Researcher: The target is the ribosomal silencing factor RsfS from the SAR202 cluster, and the binder is a 75-residue minibinder.

Target sequence: MLTPVEKGHKLVDIASDLQAEDIVLLDIRDLSAFADYFVILTTTTSRQARALREDMVKKFKDVGVPLSHGEGASDSGWQLLDFGDVVVHLFGEADREFYSLEELWSRAHEVVRVQ

Starting binder: SKRKAVREAMFLYFAIGEGAEELAKKGKEEEAEEIPEEAQEIVKEVIETADDEEKSKKALEKLKKLFEKVKKLAQ

Predicted complex (target, then binder):
Amino acid sequence: MLTPVEKGHKLVDIASDLQAEDIVLLDIRDLSAFADYFVILTTTTSRQARALREDMVKKFKDVGVPLSHGEGASDSGWQLLDFGDVVVHLFGEADREFYSLEELWSRAHEVVRVQ
Amino acid sequence: SKRKAVREAMFLYFAIGEGAEELAKKGKEEEAEEIPEEAQEIVKEVIETADDEEKSKKALEKLKKLFEKVKKLAQ
């Protein structure tokens, strides 16, 4: 069984393998958050975002961690995948800058950043 | 719980962002930028006050009102 932090690292690895950019794993447990970890990443095309979402959902289902809740952003590119202990935020480049989720959670501990 | 208020705020922020994109498509560009900025400050307040149920509820109420404003503007 994967621990919450192991789930986070697995999601980072999946994202890195599919060439997502500026992947960050944030520890938000001490900040009264709705999850233990956020994974925040940038995708450059809608095809990449769709492929990444499908791969994460499939691989986590295969290890007994089904998607609890998913939200799609509009064409501007913010998607949310809620795996319970870990929530993934998939952003297009402009939307990542605009919504500044990392600034909202600036007190979080950055566990790892890739690319 | 404190987790519930923060979770609700994050989903409202997401929903406000979607509404702002609709405002931009309708030519309401100033509102499309200003409303998410206002929403971000309110979300920060919910996060900062999460351990104080009364304060976080008040902040969350502000965010709900902002979401209603976005829905009206997008009609």

Where do they meet?

Modeller: Binder helices 1 and 2 lie against a site that combines a helical region, including the target's F98, Y99, L104 and W105, with strands carrying H69, E71, W78, L80 and D82. Loops add S32 to F34 and G72 to G77. All structures here are computed, and each substitution's effect is inferred from a prediction rather than measured.

Researcher: What does Q40->Y do in binder helix 2?

Modeller: It is expected to enhance affinity, and this candidate becomes the current lead. The glutamine hydrogen-bonds to the backbone of target Y99 and touches L104. Tyrosine gives up that bond but lies against S100, E103 and L104, while binder I47 also gains contact with L104. The broader coverage probably outweighs the lost bond.

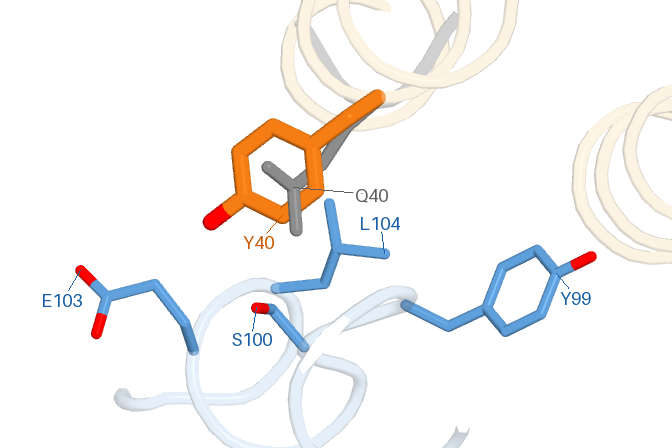
Q40->Y beside target Y99, S100, E103 and L104, with the old side chain gray, the new one orange and target residues blue. These views use one predicted model apiece and draw its polar contacts as dashes; the description keeps to bonds found in a majority of the models.

Researcher: And F11->Y, in helix 1?

Modeller: Predicted binding is essentially unchanged, so the current lead keeps phenylalanine. Both rings rest against target H69 and L80, and the hydroxyl adds a hydrogen bond to D82. That bond may only repay the cost of taking the polar groups out of water.

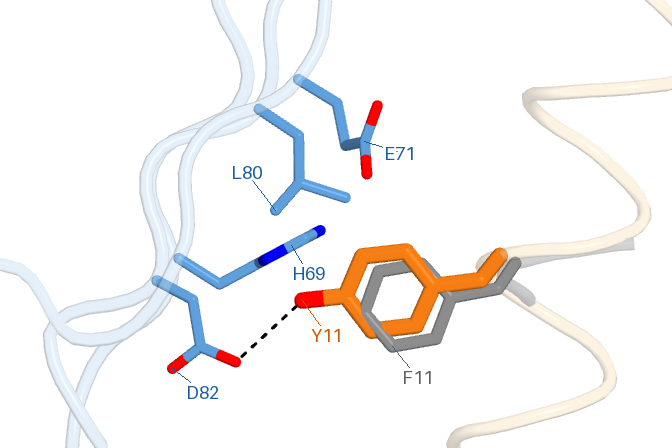
F11->Y with target H69, E71, L80 and D82.

Researcher: How does I47->P fare in helix 2?

Modeller: Predicted affinity falls steeply, and the substitution is dropped. Isoleucine makes hydrophobic contact with target L104 and W105. With proline, the complex cannot be placed reliably, so there are no new contacts to interpret. Losing that packing could be responsible, as could distorting the helix.

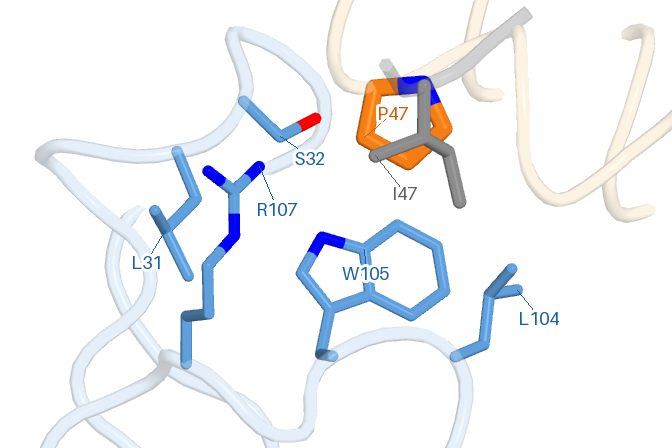
I47->P with target L31, S32, L104, W105 and R107.

Researcher: What about I47->G?

Modeller: This candidate also ranks far worse and is set aside. Again the binding arrangement is uncertain. Glycine has no side chain to offer target L104 and W105, and like proline it favors helices poorly, so the pair cannot separate lost packing from a weakened fold.

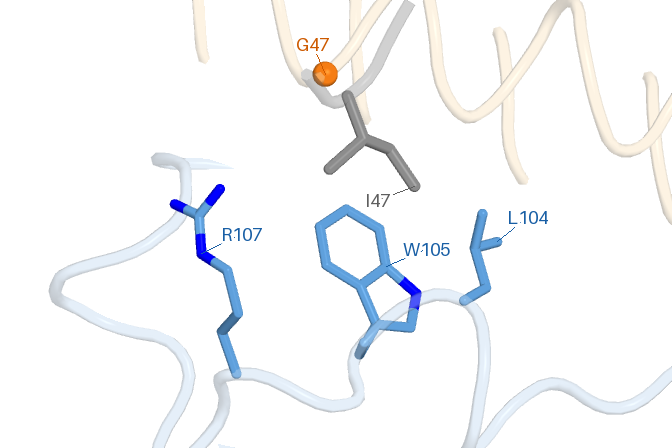
I47->G with target L104, W105 and R107.

Researcher: Back in helix 1, what happens with V6->K?

Modeller: Predicted binding is greatly reduced, so valine stays. It sits against target W105, whereas lysine lies by A33 and F34. A compact nonpolar group probably suits the tryptophan's surface better than a long, charged one.

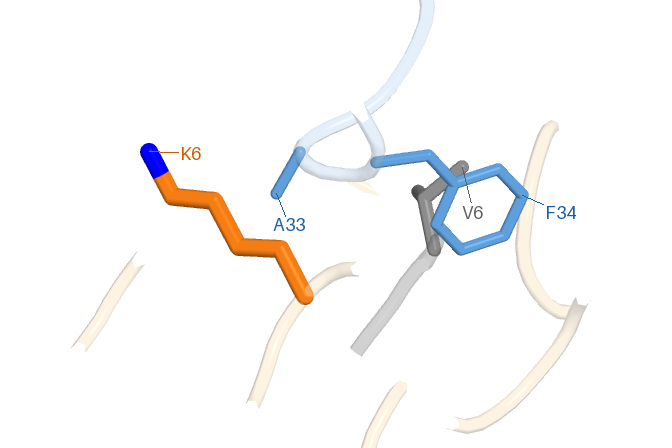
V6->K near target A33 and F34, with the old binder laid onto the new pose.

Researcher: Suppose the tyrosine at 40 changes, with Y40->N?

Modeller: That is expected to reduce affinity sharply, and tyrosine is kept. Asparagine restores the hydrogen bond to the target's Y99 backbone and still touches L104, but leaves S100 and E103. Binder Y13 also loses target L101. Both amides make that bond and both trail tyrosine, which suggests that coverage matters more here.

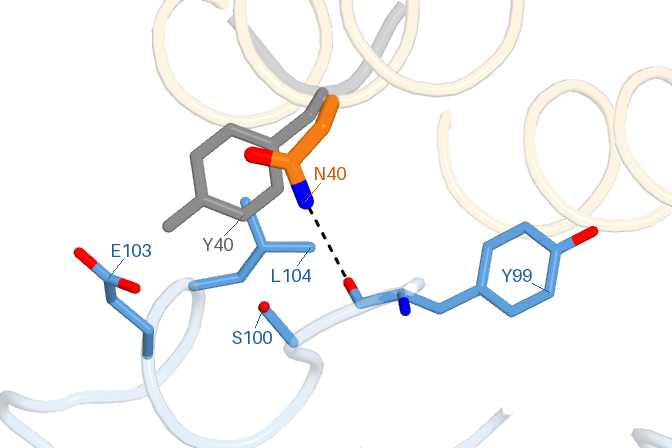
Y40->N with target Y99, S100, E103 and L104.

Researcher: What does R7->F do in helix 1?

Modeller: The candidate ranks much worse and is discarded. Arginine lies along target F34 and forms a salt bridge with D82; phenylalanine keeps only the F34 contact. Binder R3 gains a bond to the F34 backbone, but M10 loses F34, and F14 loses E71 and G72. The missing charge pair and the disturbed neighbors may both contribute.

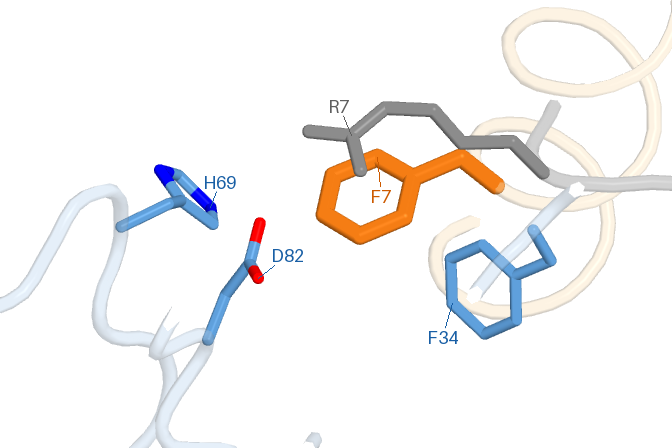
R7->F with target F34, H69 and D82.

Researcher: And R3->G, in the loop before helix 1?

Modeller: Predicted affinity rises, making this the current lead. Arginine touches target A33 and hydrogen-bonds to its backbone, while glycine only grazes A33 and F34. Binder F14 also loses E71 and G72. The contacts do not explain the gain.

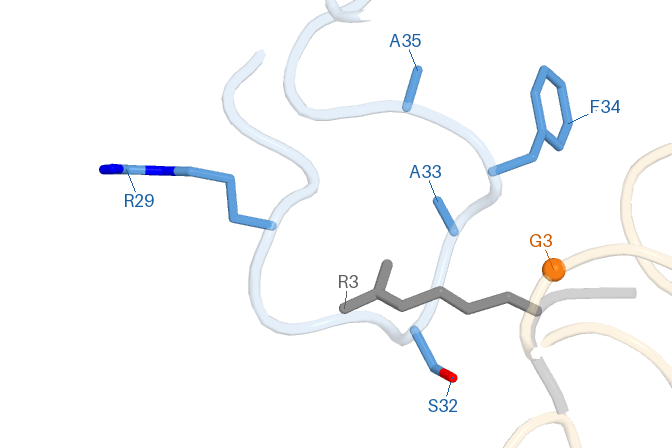
R3->G with target R29, S32, A33, F34 and A35.

Researcher: Further along helix 1, how does G17->K do?

Modeller: Predicted binding is severely reduced, and glycine remains. It makes only glancing contact with target F98 and Y99, and with lysine no dependable complex emerges. Glycine may be allowing a close approach that a long side chain obstructs.

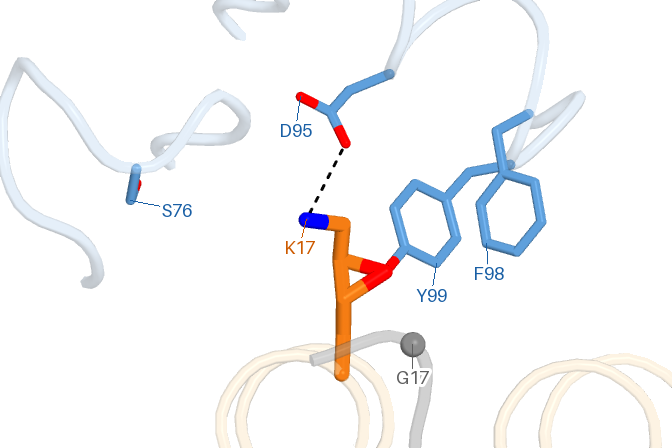
G17->K with target S76, D95, F98 and Y99.

Researcher: What about F14->P, within the same helix?

Modeller: Predicted binding is improved, and the current lead takes the proline. Phenylalanine touches only target W78, whereas proline nestles against E71, W78 and L80. Binder F11 now reaches D82, the G17 backbone hydrogen-bonds to Y99, and E18 bonds to the A73 backbone, although Y13 loses L101 and V43 largely leaves L104. Proline usually strains a helix, but here its compact ring, or a slight bend, may seat the helix more closely.

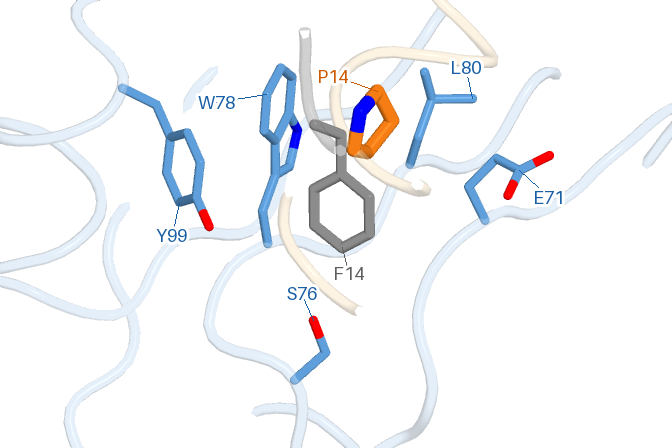
F14->P with target E71, S76, W78, L80 and Y99.

Researcher: Does V6->K behave differently in this background?

Modeller: It ranks far worse again and is not adopted. Valine now touches both target F34 and W105. Lysine keeps F34, meets S32 and hydrogen-bonds to the L31 backbone, but abandons W105. That loss is common to both lysine candidates, making it a likely cause.

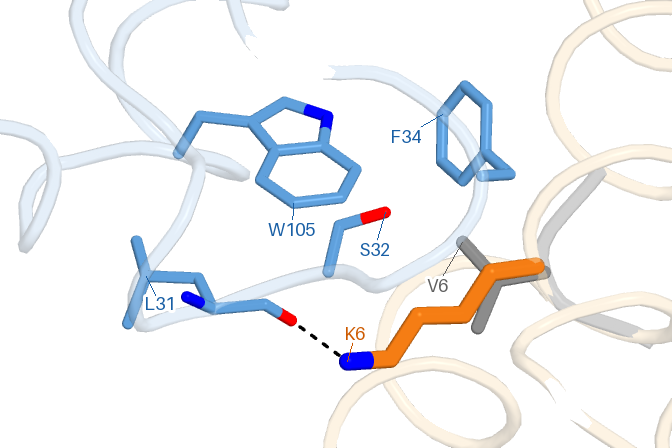
V6->K with target L31, S32, F34 and W105.

Researcher: In helix 2, what comes of V43->S?

Modeller: A large fall in predicted affinity, so valine is retained. It only brushes target L104, and serine actually makes fuller contact. Elsewhere, though, binder F11 loses D82, P14 loses E71, and G17 loses its bond to Y99. Since these all lie in helix 1, valine may help hold the binder's helices in position.

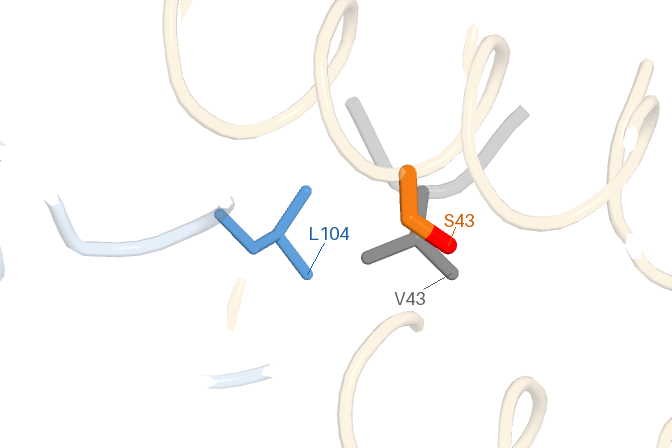
V43->S beside target L104.

Researcher: How about R7->I?

Modeller: Predicted binding is much reduced, and arginine stays. Isoleucine keeps target F34 but cannot form the salt bridge to D82. Binder E18 gains a bond to S76 and V43 regains L104, while M10 loses F34, F11 loses D82 and P14 loses E71. With aromatic and aliphatic replacements both faring badly, hydrophobic contact alone seems insufficient here.

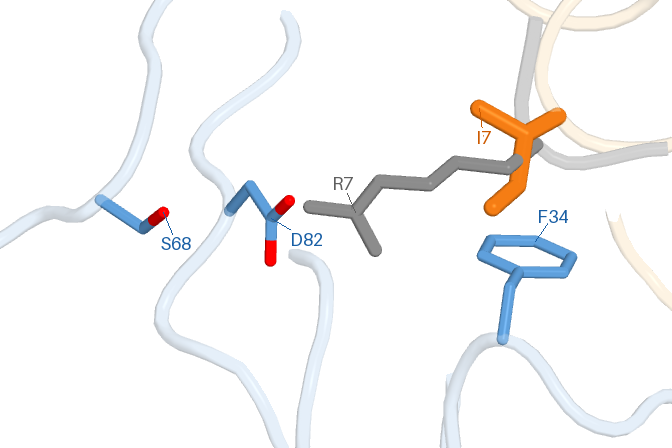
R7->I with target F34, S68 and D82.

Researcher: What does F11->Y do now that glycine is at 3 and proline at 14?

Modeller: This time it is expected to enhance affinity, and it joins the current lead. Both rings touch target F34, H69, E71, L80 and D82, and tyrosine adds the hydrogen bond to D82. That bond also forms in the earlier, neutral candidate, so its value seems to depend on context. The more enclosed ring may now hold its hydroxyl in a better position.

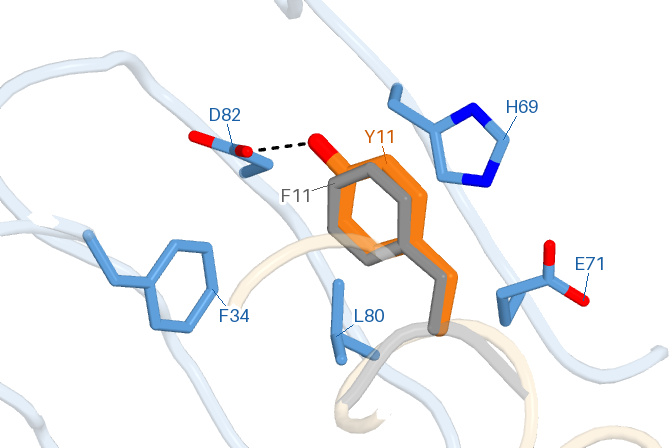
F11->Y with target F34, H69, E71, L80 and D82.

Researcher: And Y11->N?

Modeller: Predicted affinity falls, so tyrosine stays. Asparagine touches only target H69, giving up F34, E71, L80 and D82 along with the hydrogen bond. Binder Y13 also loses L104. The short amide apparently cannot span the space that the ring fills.

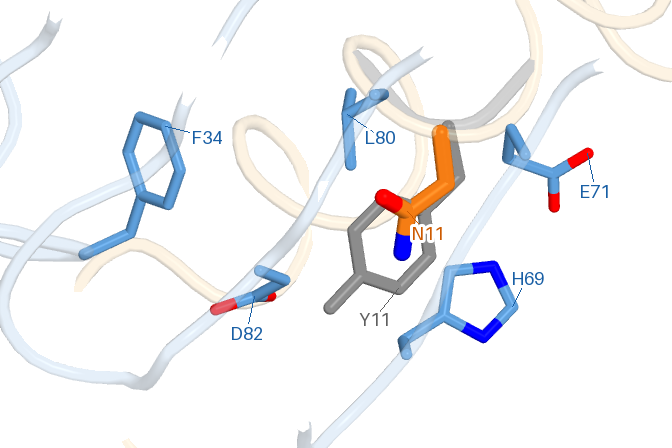
Y11->N with target F34, H69, E71, L80 and D82.

Researcher: How does I47->M compare?

Modeller: It ranks about the same, and the current lead keeps isoleucine. Methionine preserves the contacts with target L104 and W105, though binder Y13 loses L104. Set beside proline and glycine, this suggests that the position needs a sizeable, helix-compatible hydrophobic residue, with some freedom of shape.

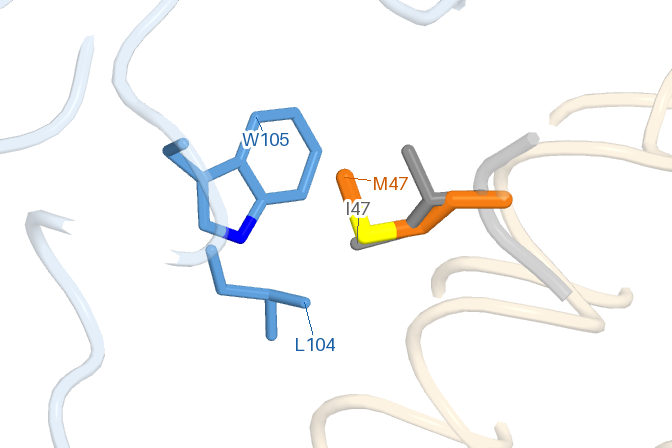
I47->M with target L104 and W105.

Researcher: What happens with G17->W?

Modeller: It is expected to reduce affinity greatly and is left out. Tryptophan touches target W78, D95, F98 and Y99, but glycine's backbone bond to Y99 disappears. Binder Y13 also loses its packing against Y99, E18 its bond to A73, and P36 its contact with F98. As with lysine, bulk probably prevents a close fit.

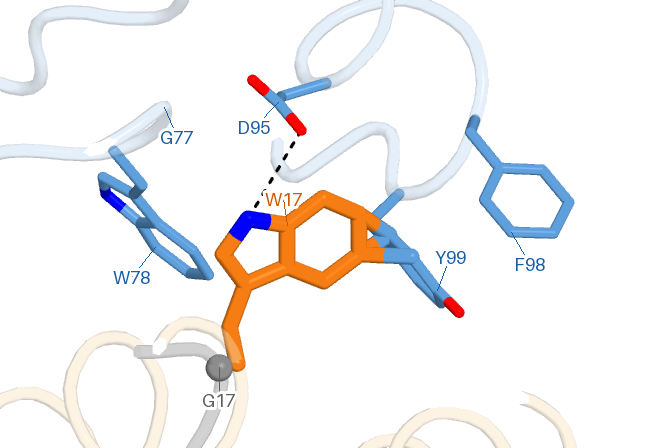
G17->W with target G77, W78, D95, F98 and Y99.

Researcher: Which design is best overall?

Modeller: The one carrying R3->G/F11->Y/F14->P/Q40->Y. It ranks far better than the start and has a confidently predicted interface.

Final binder: SKGKAVREAMYLYPAIGEGAEELAKKGKEEEAEEIPEEAYEIVKEVIETADDEEKSKKALEKLKKLFEKVKKLAQ

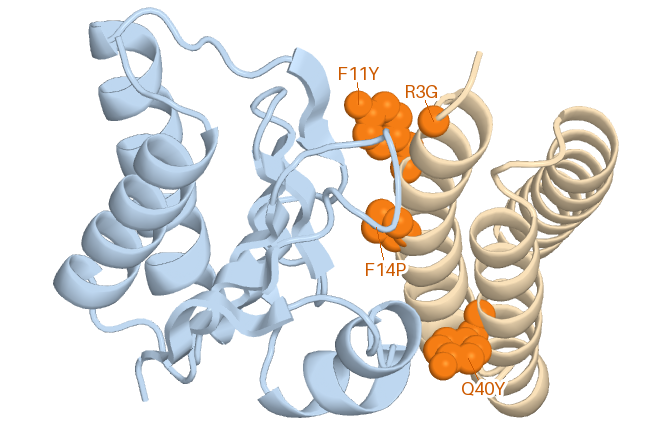
The final complex, with the target pale blue, the binder pale orange and the side chains that differ from the start as orange spheres.

Researcher: So what does this target want from a binder?

Modeller: The predictions favor nonpolar cover for target F34, L101, L104 and W105, supplied by binder V6, M10, V43 and I47, with methionine also tolerated at 47. They favor tyrosine at 40, against S100 and L104, and at 11, where the ring spans the strand surface and bonds to D82 in the background with G3 and P14. Binder Y13, never varied, touches W78, Y99 and L104 and bonds to the Y99 backbone.

Small residues are preferred where helix 1 comes close: proline at 14 against W78 and L80, and glycine at 17 beside Y99. Glycine is also favored over arginine at 3. Arginine is preferred at 7, although the final model shows only its F34 contact, so the salt bridge to D82 may not be the whole reason.

The predictions argue against lysine at 6, hydrophobic replacements at 7, asparagine at 11 or 40, bulk at 17, serine at 43, and proline or glycine at 47. They give little reward to a new contact that comes at the expense of the surrounding fit.